# Mutating a minibinder against a cytidyltransferase-like domain-containing protein

The target is a cytidyltransferase-like domain-containing protein.

Target sequence: MTKVMLFGTFDILHPGHEYVFKQARRYGDHLTVVIARDATVLKIKKHCPVNSEKERVKNLKKTGLVNKVVLGNLGDKLVVVKKAKPNIIVLGYDQNNFIDELRAEFPKIKIVRLKSYYPKKYKSSLMTNYEKNSATHRHHQ

Starting binder: SDIELARSLIERLEREPGSMSIEEFGRYVRMFLERLGPPESEEFVEVGRKFSSEEPMSPEERRENMIRFFRLILERARALQ

Predicted starting complex, target first:
């Protein structure tokens, strides 16, 4: 069994999230999603999330695309990685600082970066869209 | 109706910028998505991304993205009518 793990807030679910889950499942048989705690979101964003951590867990489970949903740890965010021992961690574009920590602590875990939240499925292929809402730049996240 | 409600929420947010808390917004989000399903557009993905991003939103940005959400809901409700 190849265990895949990914992290995020996943507040208002949208088709881009489902795309991410489907891409992550290409790397393994078991997908665990770690959800940021409400307190963590409040600290970072300076307001509560739209959906509480309990509701965000429920919504992710409803997708049918995720094998396990767990809440992240307050404090040491690597605790869940140490316990689950995934083979592969999938990270988005905006998780640059987290990737450095993961590589330092878990050099044997394969890290996969998703290149686009918005692949071909949700956009015109017209280059005049240059666009593409700056499709490859960071605001896609 | 969902159309009338979505329109009234947009008007409320335009008239009075601070009139909706995140908690109240969340109740409408859950209700509309349960009833109508998520909009299937690039704009909806971007709105969802703003609320899921680690990057903070100013109060004005939050209001603007709340309005964008309700406009997408209005559009979807009209399409499903």
């Amino acid at each position: 069994m190849t265990k895949v793990m990914l992290f995020g807030t996943f507040d208002i679910l949208h088709p881009g999230h489902e795309y991410v889950f489907k891409q992550a499942r290409r790397y393994g048989d078991h997908l665990t999603v770690v959800i940021a705690r409400d307190a963590t979101v409040l600290k970072i964003k300076k307001h509560c999330p739209v959906n509480s951590e309990k509701e965000r867990v429920k919504n992710l489970k409803k997708t049918g695309l995720v094998n396990k949903v767990v809440l992240g740890n307050l404090g040491d965010k690597l605790v869940v990685v140490k316990k689950a021992k995934p083979n592969i961690i999938v990270l988005g574009y905006d998780q640059n600082n987290f990737i450095d920590e993961l590589r330092a602590e878990f050099p044997k875990i394969k890290i996969v970066r998703l290149k686009s939240y918005y692949p071909k499925k949700y956009k015109s292929s017209l280059m005049t869209n240059y666009e593409k809402n700056s499709a490859t730049h960071r605001h896609h996240q | 109706s969902d159309i009338e409600l979505a329109r009234s929420l947009i008007e409320r947010l335009e008239r009075e910028p601070g009139s909706m808390s995140i908690e109240e917004f969340g109740r409408y989000v859950r209700m509309f998505l349960e009833r109508l399903g998520p909009p299937e557009s690039e704009e909806f993905v971007e709105v969802g991304r703003k609320f899921s991003s680690e990057e903070p939103m100013s109060p004005e940005e939050r209001r603007e993205n709340m309005i964008r959400f309700f406009r997408l809901i209005l559009e979807r409700a009209r399409a499903l009518q």

All structures and binding effects here are computed predictions, not measurements.

## Glu42 to Gln

Does Glu42 to Gln weaken binding relative to the template, meaning the best design so far?

Result: No, predicted binding is equivalent. In the binder's third helix, Glu42 rests against target Lys123, whereas Gln rests against Tyr118. The charge seems dispensable, and the starting design remains the template.

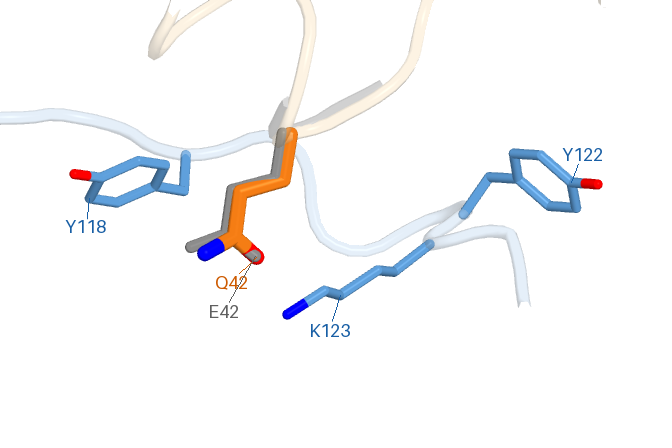
Glu42 to Gln near target Tyr118, Tyr122 and Lys123, with the old side chain gray, the new one orange and target residues blue. Only one of the repeated predictions is pictured each time, with dashes for its possible hydrogen bonds; the text follows the consensus of the predictions, so the two can differ.

## Glu34 to Asp

Does the Glu34 to Asp variant outperform the template?

Result: No, it is predicted to underperform. Glu34, in the second helix, only grazes target Lys62, and the shorter Asp yields no reliable model of the complex. So slight a contact hardly explains the loss. Glu34 stays.

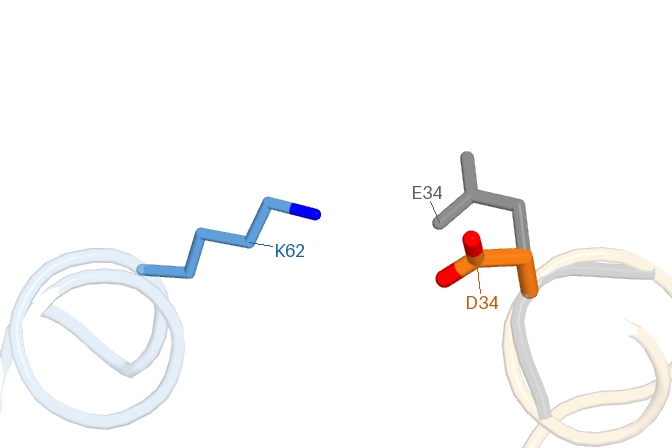
Glu34 to Asp beside target Lys62.

## Arg30 to Val

Is Arg30 to Val a neutral change?

Result: No, it is predicted to be very detrimental. From the second helix, Arg30 hydrogen-bonds to target Asn51 and lies against Glu55. With Val, which is short and nonpolar and presumably can replace neither contact, the binder cannot be placed reliably. Arg30 stays.

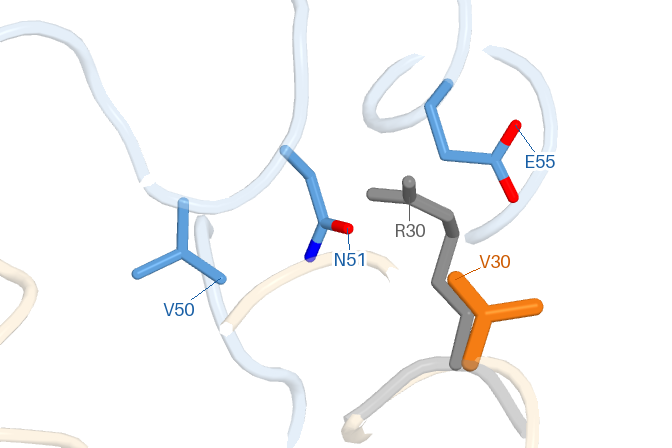
Arg30 to Val near target Val50, Asn51 and Glu55.

## Val45 to Leu

Which binds more strongly, the Val45 to Leu variant or the template?

Result: The template, by a wide predicted margin. Val45, in the third helix, nestles against target His14, Pro15 and Tyr118. Leu leaves the binding arrangement uncertain, perhaps because its longer side chain crowds this spot. Val45 stays.

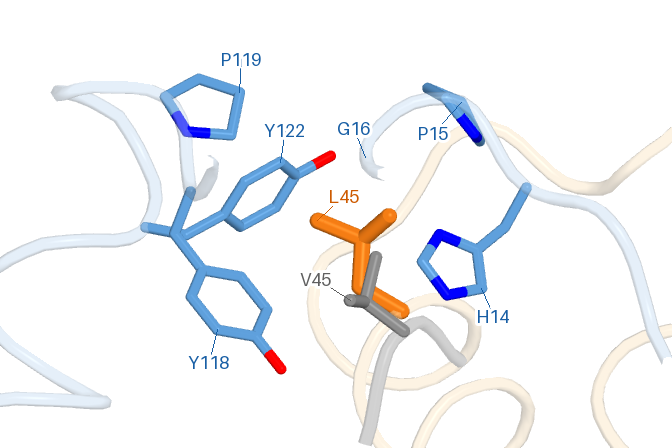
Val45 to Leu near target His14, Pro15 and Tyr118.

## Phe44 to Tyr

Does Phe44 to Tyr retain, exceed or fall short of the template's binding?

Result: It exceeds it in the prediction. Phe44, in the third helix, touches target Ile12 and His14. Tyr keeps the His14 contact and hydrogen-bonds to the backbone of Leu13, so its hydroxyl probably adds a polar anchor to a useful ring. Tyr44 enters the template.

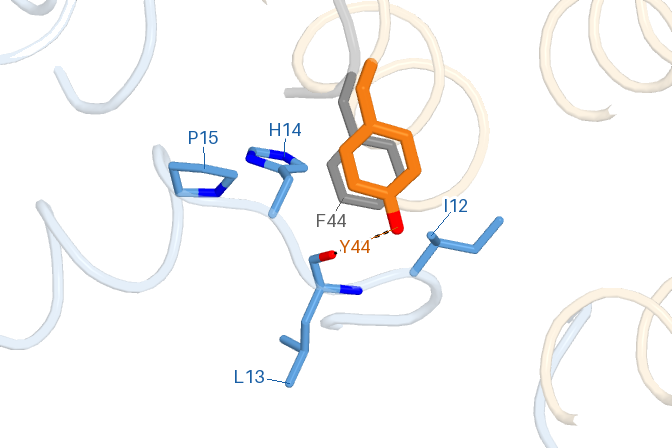
Phe44 to Tyr near target Ile12, Leu13 and His14.

## Ser52 to Asp

Does binding rise after Ser52 to Asp?

Result: Yes, predicted binding rises. Ser52, in the third helix, hydrogen-bonds to the target backbone at Asp11 and Ile12. Asp keeps the Asp11 bond and reaches His17, while binder Lys50 loses a backbone bond to target Lys45. A carboxylate accepts hydrogen bonds well, which likely suits this site. Asp52 is carried forward.

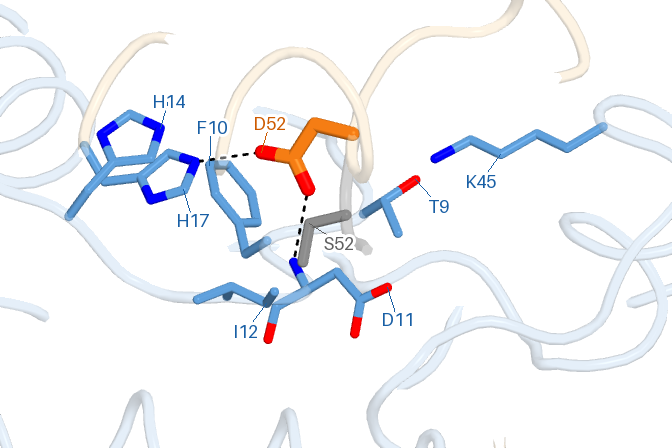
Ser52 to Asp near target Asp11, Ile12 and His17.

## Phe25 to Leu

Might Phe25 to Leu make this a weaker binder?

Result: No, the two are predicted to be equivalent. Phe25, in the second helix, leans on target Val50, while Leu makes no lasting contact. Binder Met66 now meets Val50 and Asp52 meets target Phe10, though binder Pro56 leaves target Lys45. These shifts may balance out. The template keeps Phe25.

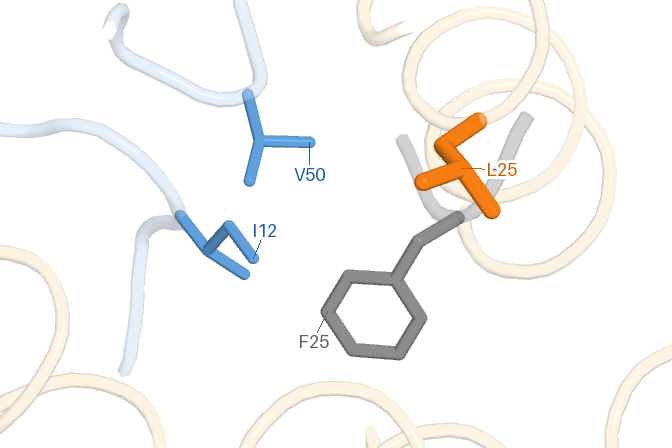
Phe25 to Leu near target Ile12 and Val50.

## Arg35 to Lys

Does the Arg35 to Lys variant bind better than the template?

Result: No, they are predicted to perform alike. At this second-helix position, neither residue steadily touches the target, and both are positively charged. Binder Arg30 loses some packing against target Asn51 at no apparent cost. Arg35 stays.

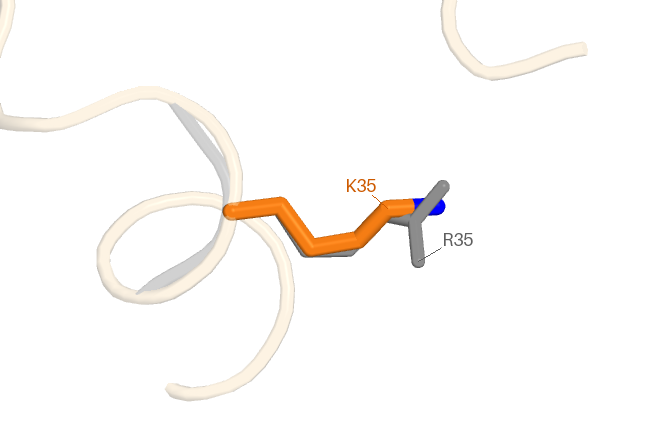
Arg35 to Lys, with no target residue close enough to draw.

## Phe51 to Met

Is Phe51 to Met neutral for binding?

Result: No, it is predicted to do great harm. Phe51, in the third helix, sits against target Ile12 and Val50, and its backbone hydrogen-bonds to Lys45. Met gives no dependable complex, suggesting that a flexible chain cannot replace the broad, rigid ring. Phe51 stays.

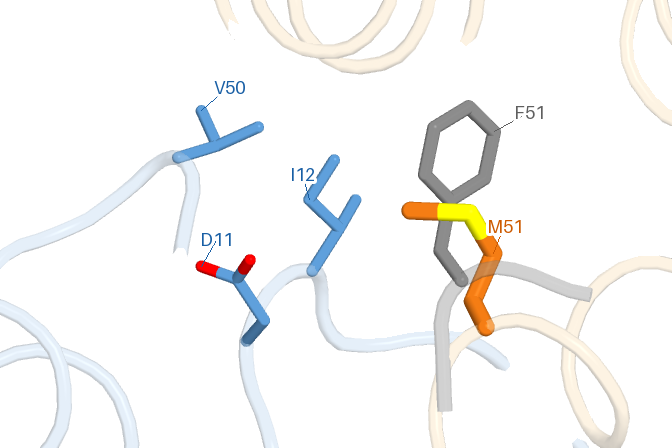
Phe51 to Met near target Asp11, Ile12 and Val50.

## Phe25 to Tyr

How does Phe25 to Tyr rank against the template?

Result: The template is predicted to bind far more strongly. Phe25 touches target Val50, but with Tyr no trustworthy arrangement emerges. Since Leu is tolerated, the trouble is probably the added hydroxyl, by its bulk or its polarity in nonpolar surroundings. Phe25 stays.

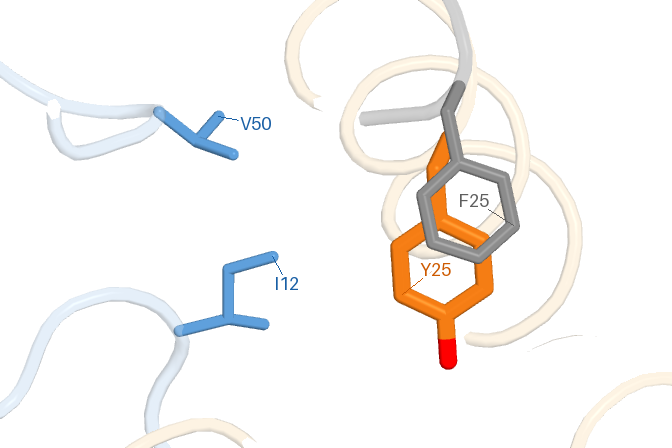
Phe25 to Tyr near target Ile12 and Val50.

## Arg30 to Lys

Does Arg30 to Lys match, beat or fall short of the template?

Result: Its predicted binding falls far short. Lys forms a salt bridge with target Glu55 but gives up arginine's hydrogen bond to Asn51. Binder Val29 also loses touch with target Val50, and Tyr44 with target Ile12. Positive charge alone appears insufficient, and Arg30 stays.

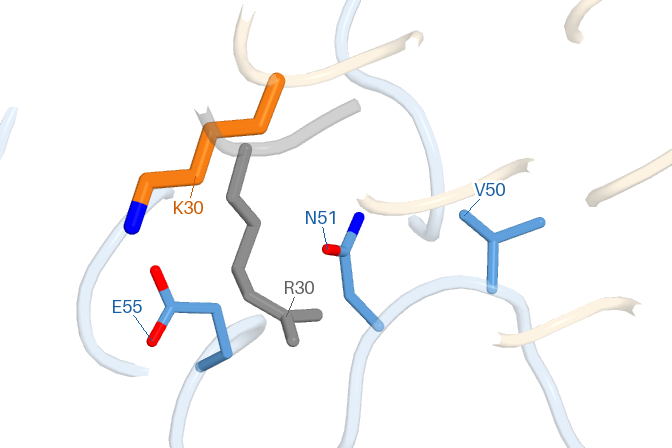
Arg30 to Lys near target Val50, Asn51 and Glu55.

## Arg30 to Met

Does binding increase with Arg30 to Met?

Result: No, predicted binding falls sharply. Met is long but cannot donate arginine's hydrogen bond to target Asn51, and the complex is no longer modelled reliably. Together with Val and Lys, this points to arginine's guanidinium group as the important feature. Arg30 stays.

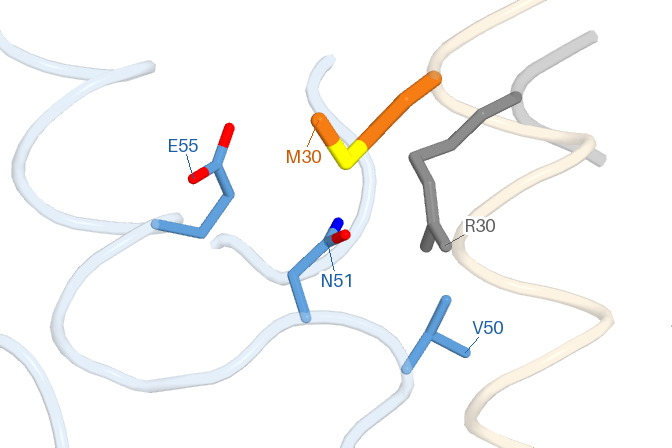
Arg30 to Met near target Val50, Asn51 and Glu55.

## Arg62 to Tyr

Would Arg62 to Tyr weaken the binder?

Result: No, it is in fact predicted to bind more strongly. In the fourth helix, Arg62 only brushes target His47, whereas Tyr settles against it, plausibly because a flat ring suits histidine. Binder Met57 gains a backbone hydrogen bond to His47, and binder Arg49 bonds to the backbone of target Tyr117. Arg30 and Tyr44 lose packing against target Asn51 and Ile12, respectively. Tyr62 joins the template.

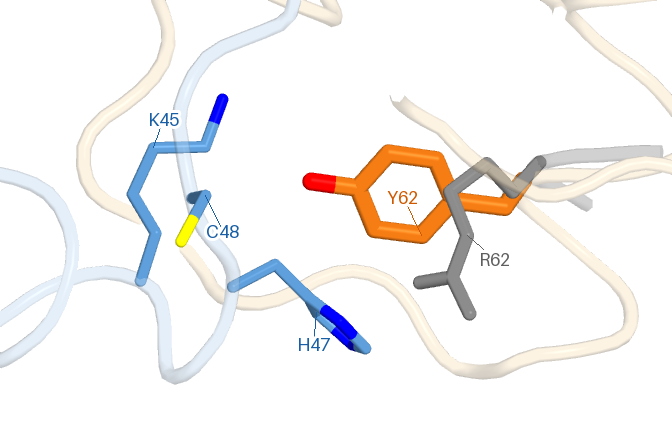
Arg62 to Tyr near target Lys45, His47 and Cys48.

## Ala6 to Leu

Does the Ala6 to Leu variant outdo the template?

Result: Yes, it is predicted to bind better. Neither residue at this first-helix position holds a contact with the target, and binder Arg49 loses its bond to target Tyr117. The contacts do not explain the gain, although Leu might steady the binder's own fold. Leu6 is carried forward.

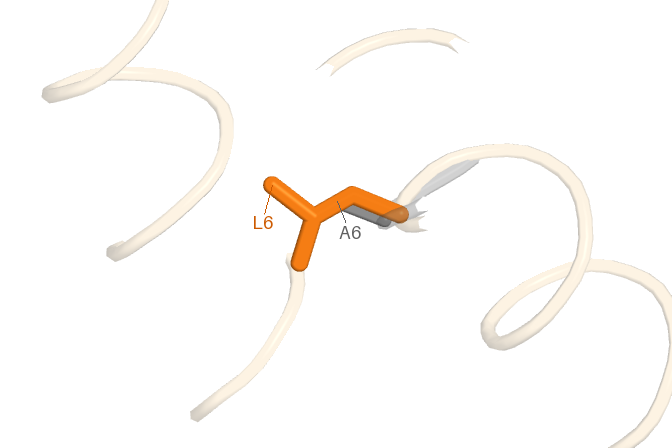
Ala6 to Leu, with no target residue close enough to draw.

## Phe51 to Leu

Does Phe51 to Leu leave binding unchanged?

Result: No, the predicted loss is large. Phe51 spans target Ile12 and Val50, while Leu, like Met, produces no credible complex. Being nonpolar is apparently not enough, and the ring's size and shape seem to matter. Phe51 stays.

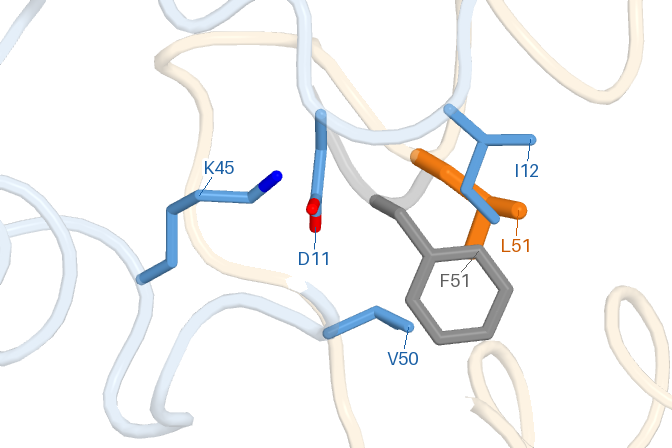
Phe51 to Leu near target Ile12, Lys45 and Val50.

## Glu42 to Trp

Which holds the target better, the Glu42 to Trp variant or the template?

Result: The prediction favors the template. Glu42 now has no persistent target contact, while Trp lies against Tyr118. Gln also reaches Tyr118 without benefit, so that contact seems to offer little, and the bulky ring may carry a cost of its own. Glu42 stays.

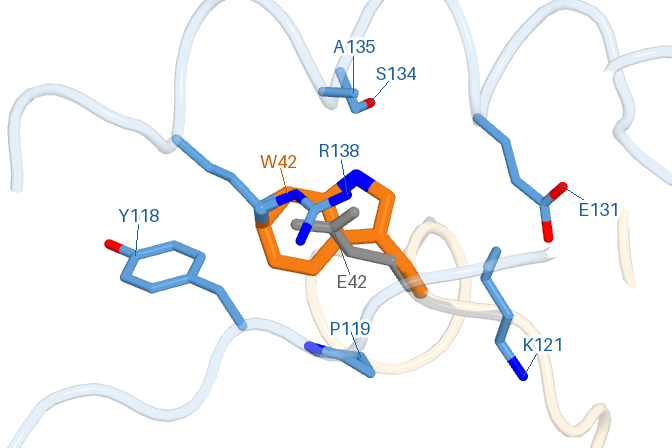
Glu42 to Trp near target Tyr118, Pro119 and Lys121.

## Asp52 to His

Does Asp52 to His keep, surpass or fall below the template's binding?

Result: It is predicted to fall far below. Asp52 hydrogen-bonds to target His17 and the backbone of Phe10 and Asp11. His leaves the binder without a reliable placement, probably because a larger ring lacking negative charge fits poorly where Ser and Asp both fit. Asp52 stays.

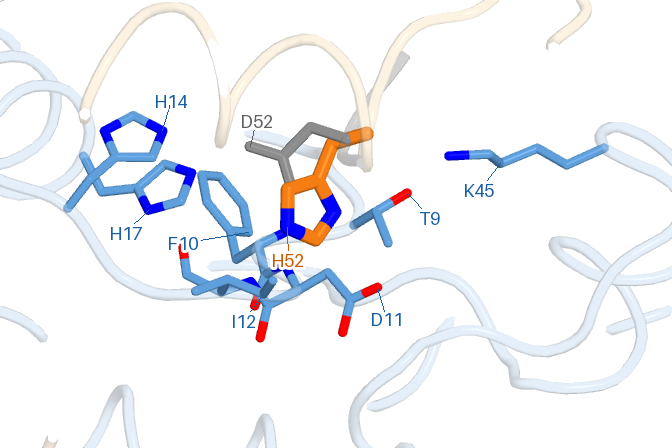
Asp52 to His near target Phe10, Asp11 and His17.

## The best design and what the target wants

The best design combines Ala6 to Leu, Phe44 to Tyr, Ser52 to Asp and Arg62 to Tyr. Its interface is modelled with confidence, and it is predicted to bind far better than the starting binder.

Final binder: SDIELLRSLIERLEREPGSMSIEEFGRYVRMFLERLGPPESEEYVEVGRKFDSEEPMSPEEYRENMIRFFRLILERARALQ

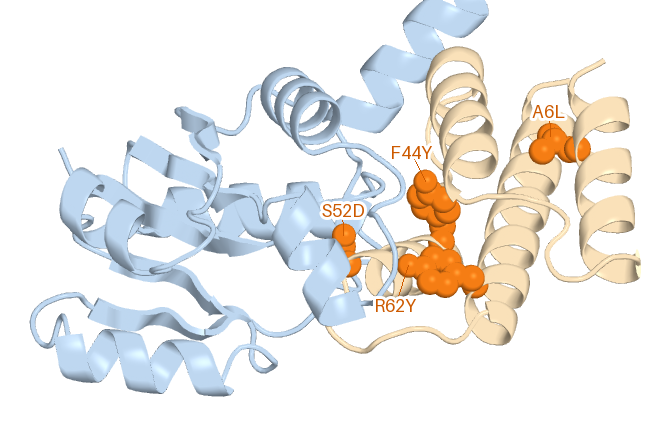
The final complex, with the target pale blue, the binder pale orange and the side chains that differ from the start shown as orange spheres.

The predictions favor nonpolar cover for target Ile12 and Val50. Binder Phe51 and Val29 touch both, and Ile22 and Phe25 add to the cover of Val50. Position 51 favors the phenyl ring, while position 25 accepts Phe or Leu. Nearby, the compact Val45 suits target Pro15 and Gly16.

Around this patch, the predictions favor well-placed polar groups: binder Arg30 for target Asn51 and Glu55, Tyr44 for the Leu13 backbone, and Asp52 for His17 and the backbone of Phe10 and Asp11. Binder Tyr62 offers a ring to target His47, and Leu6 is favored despite making no steady contact.

The predictions argue most strongly against Val, Lys or Met at binder position 30, Met or Leu at 51, Tyr at 25, Leu at 45 and His at 52. Asp at 34 and Trp at 42 are also best avoided.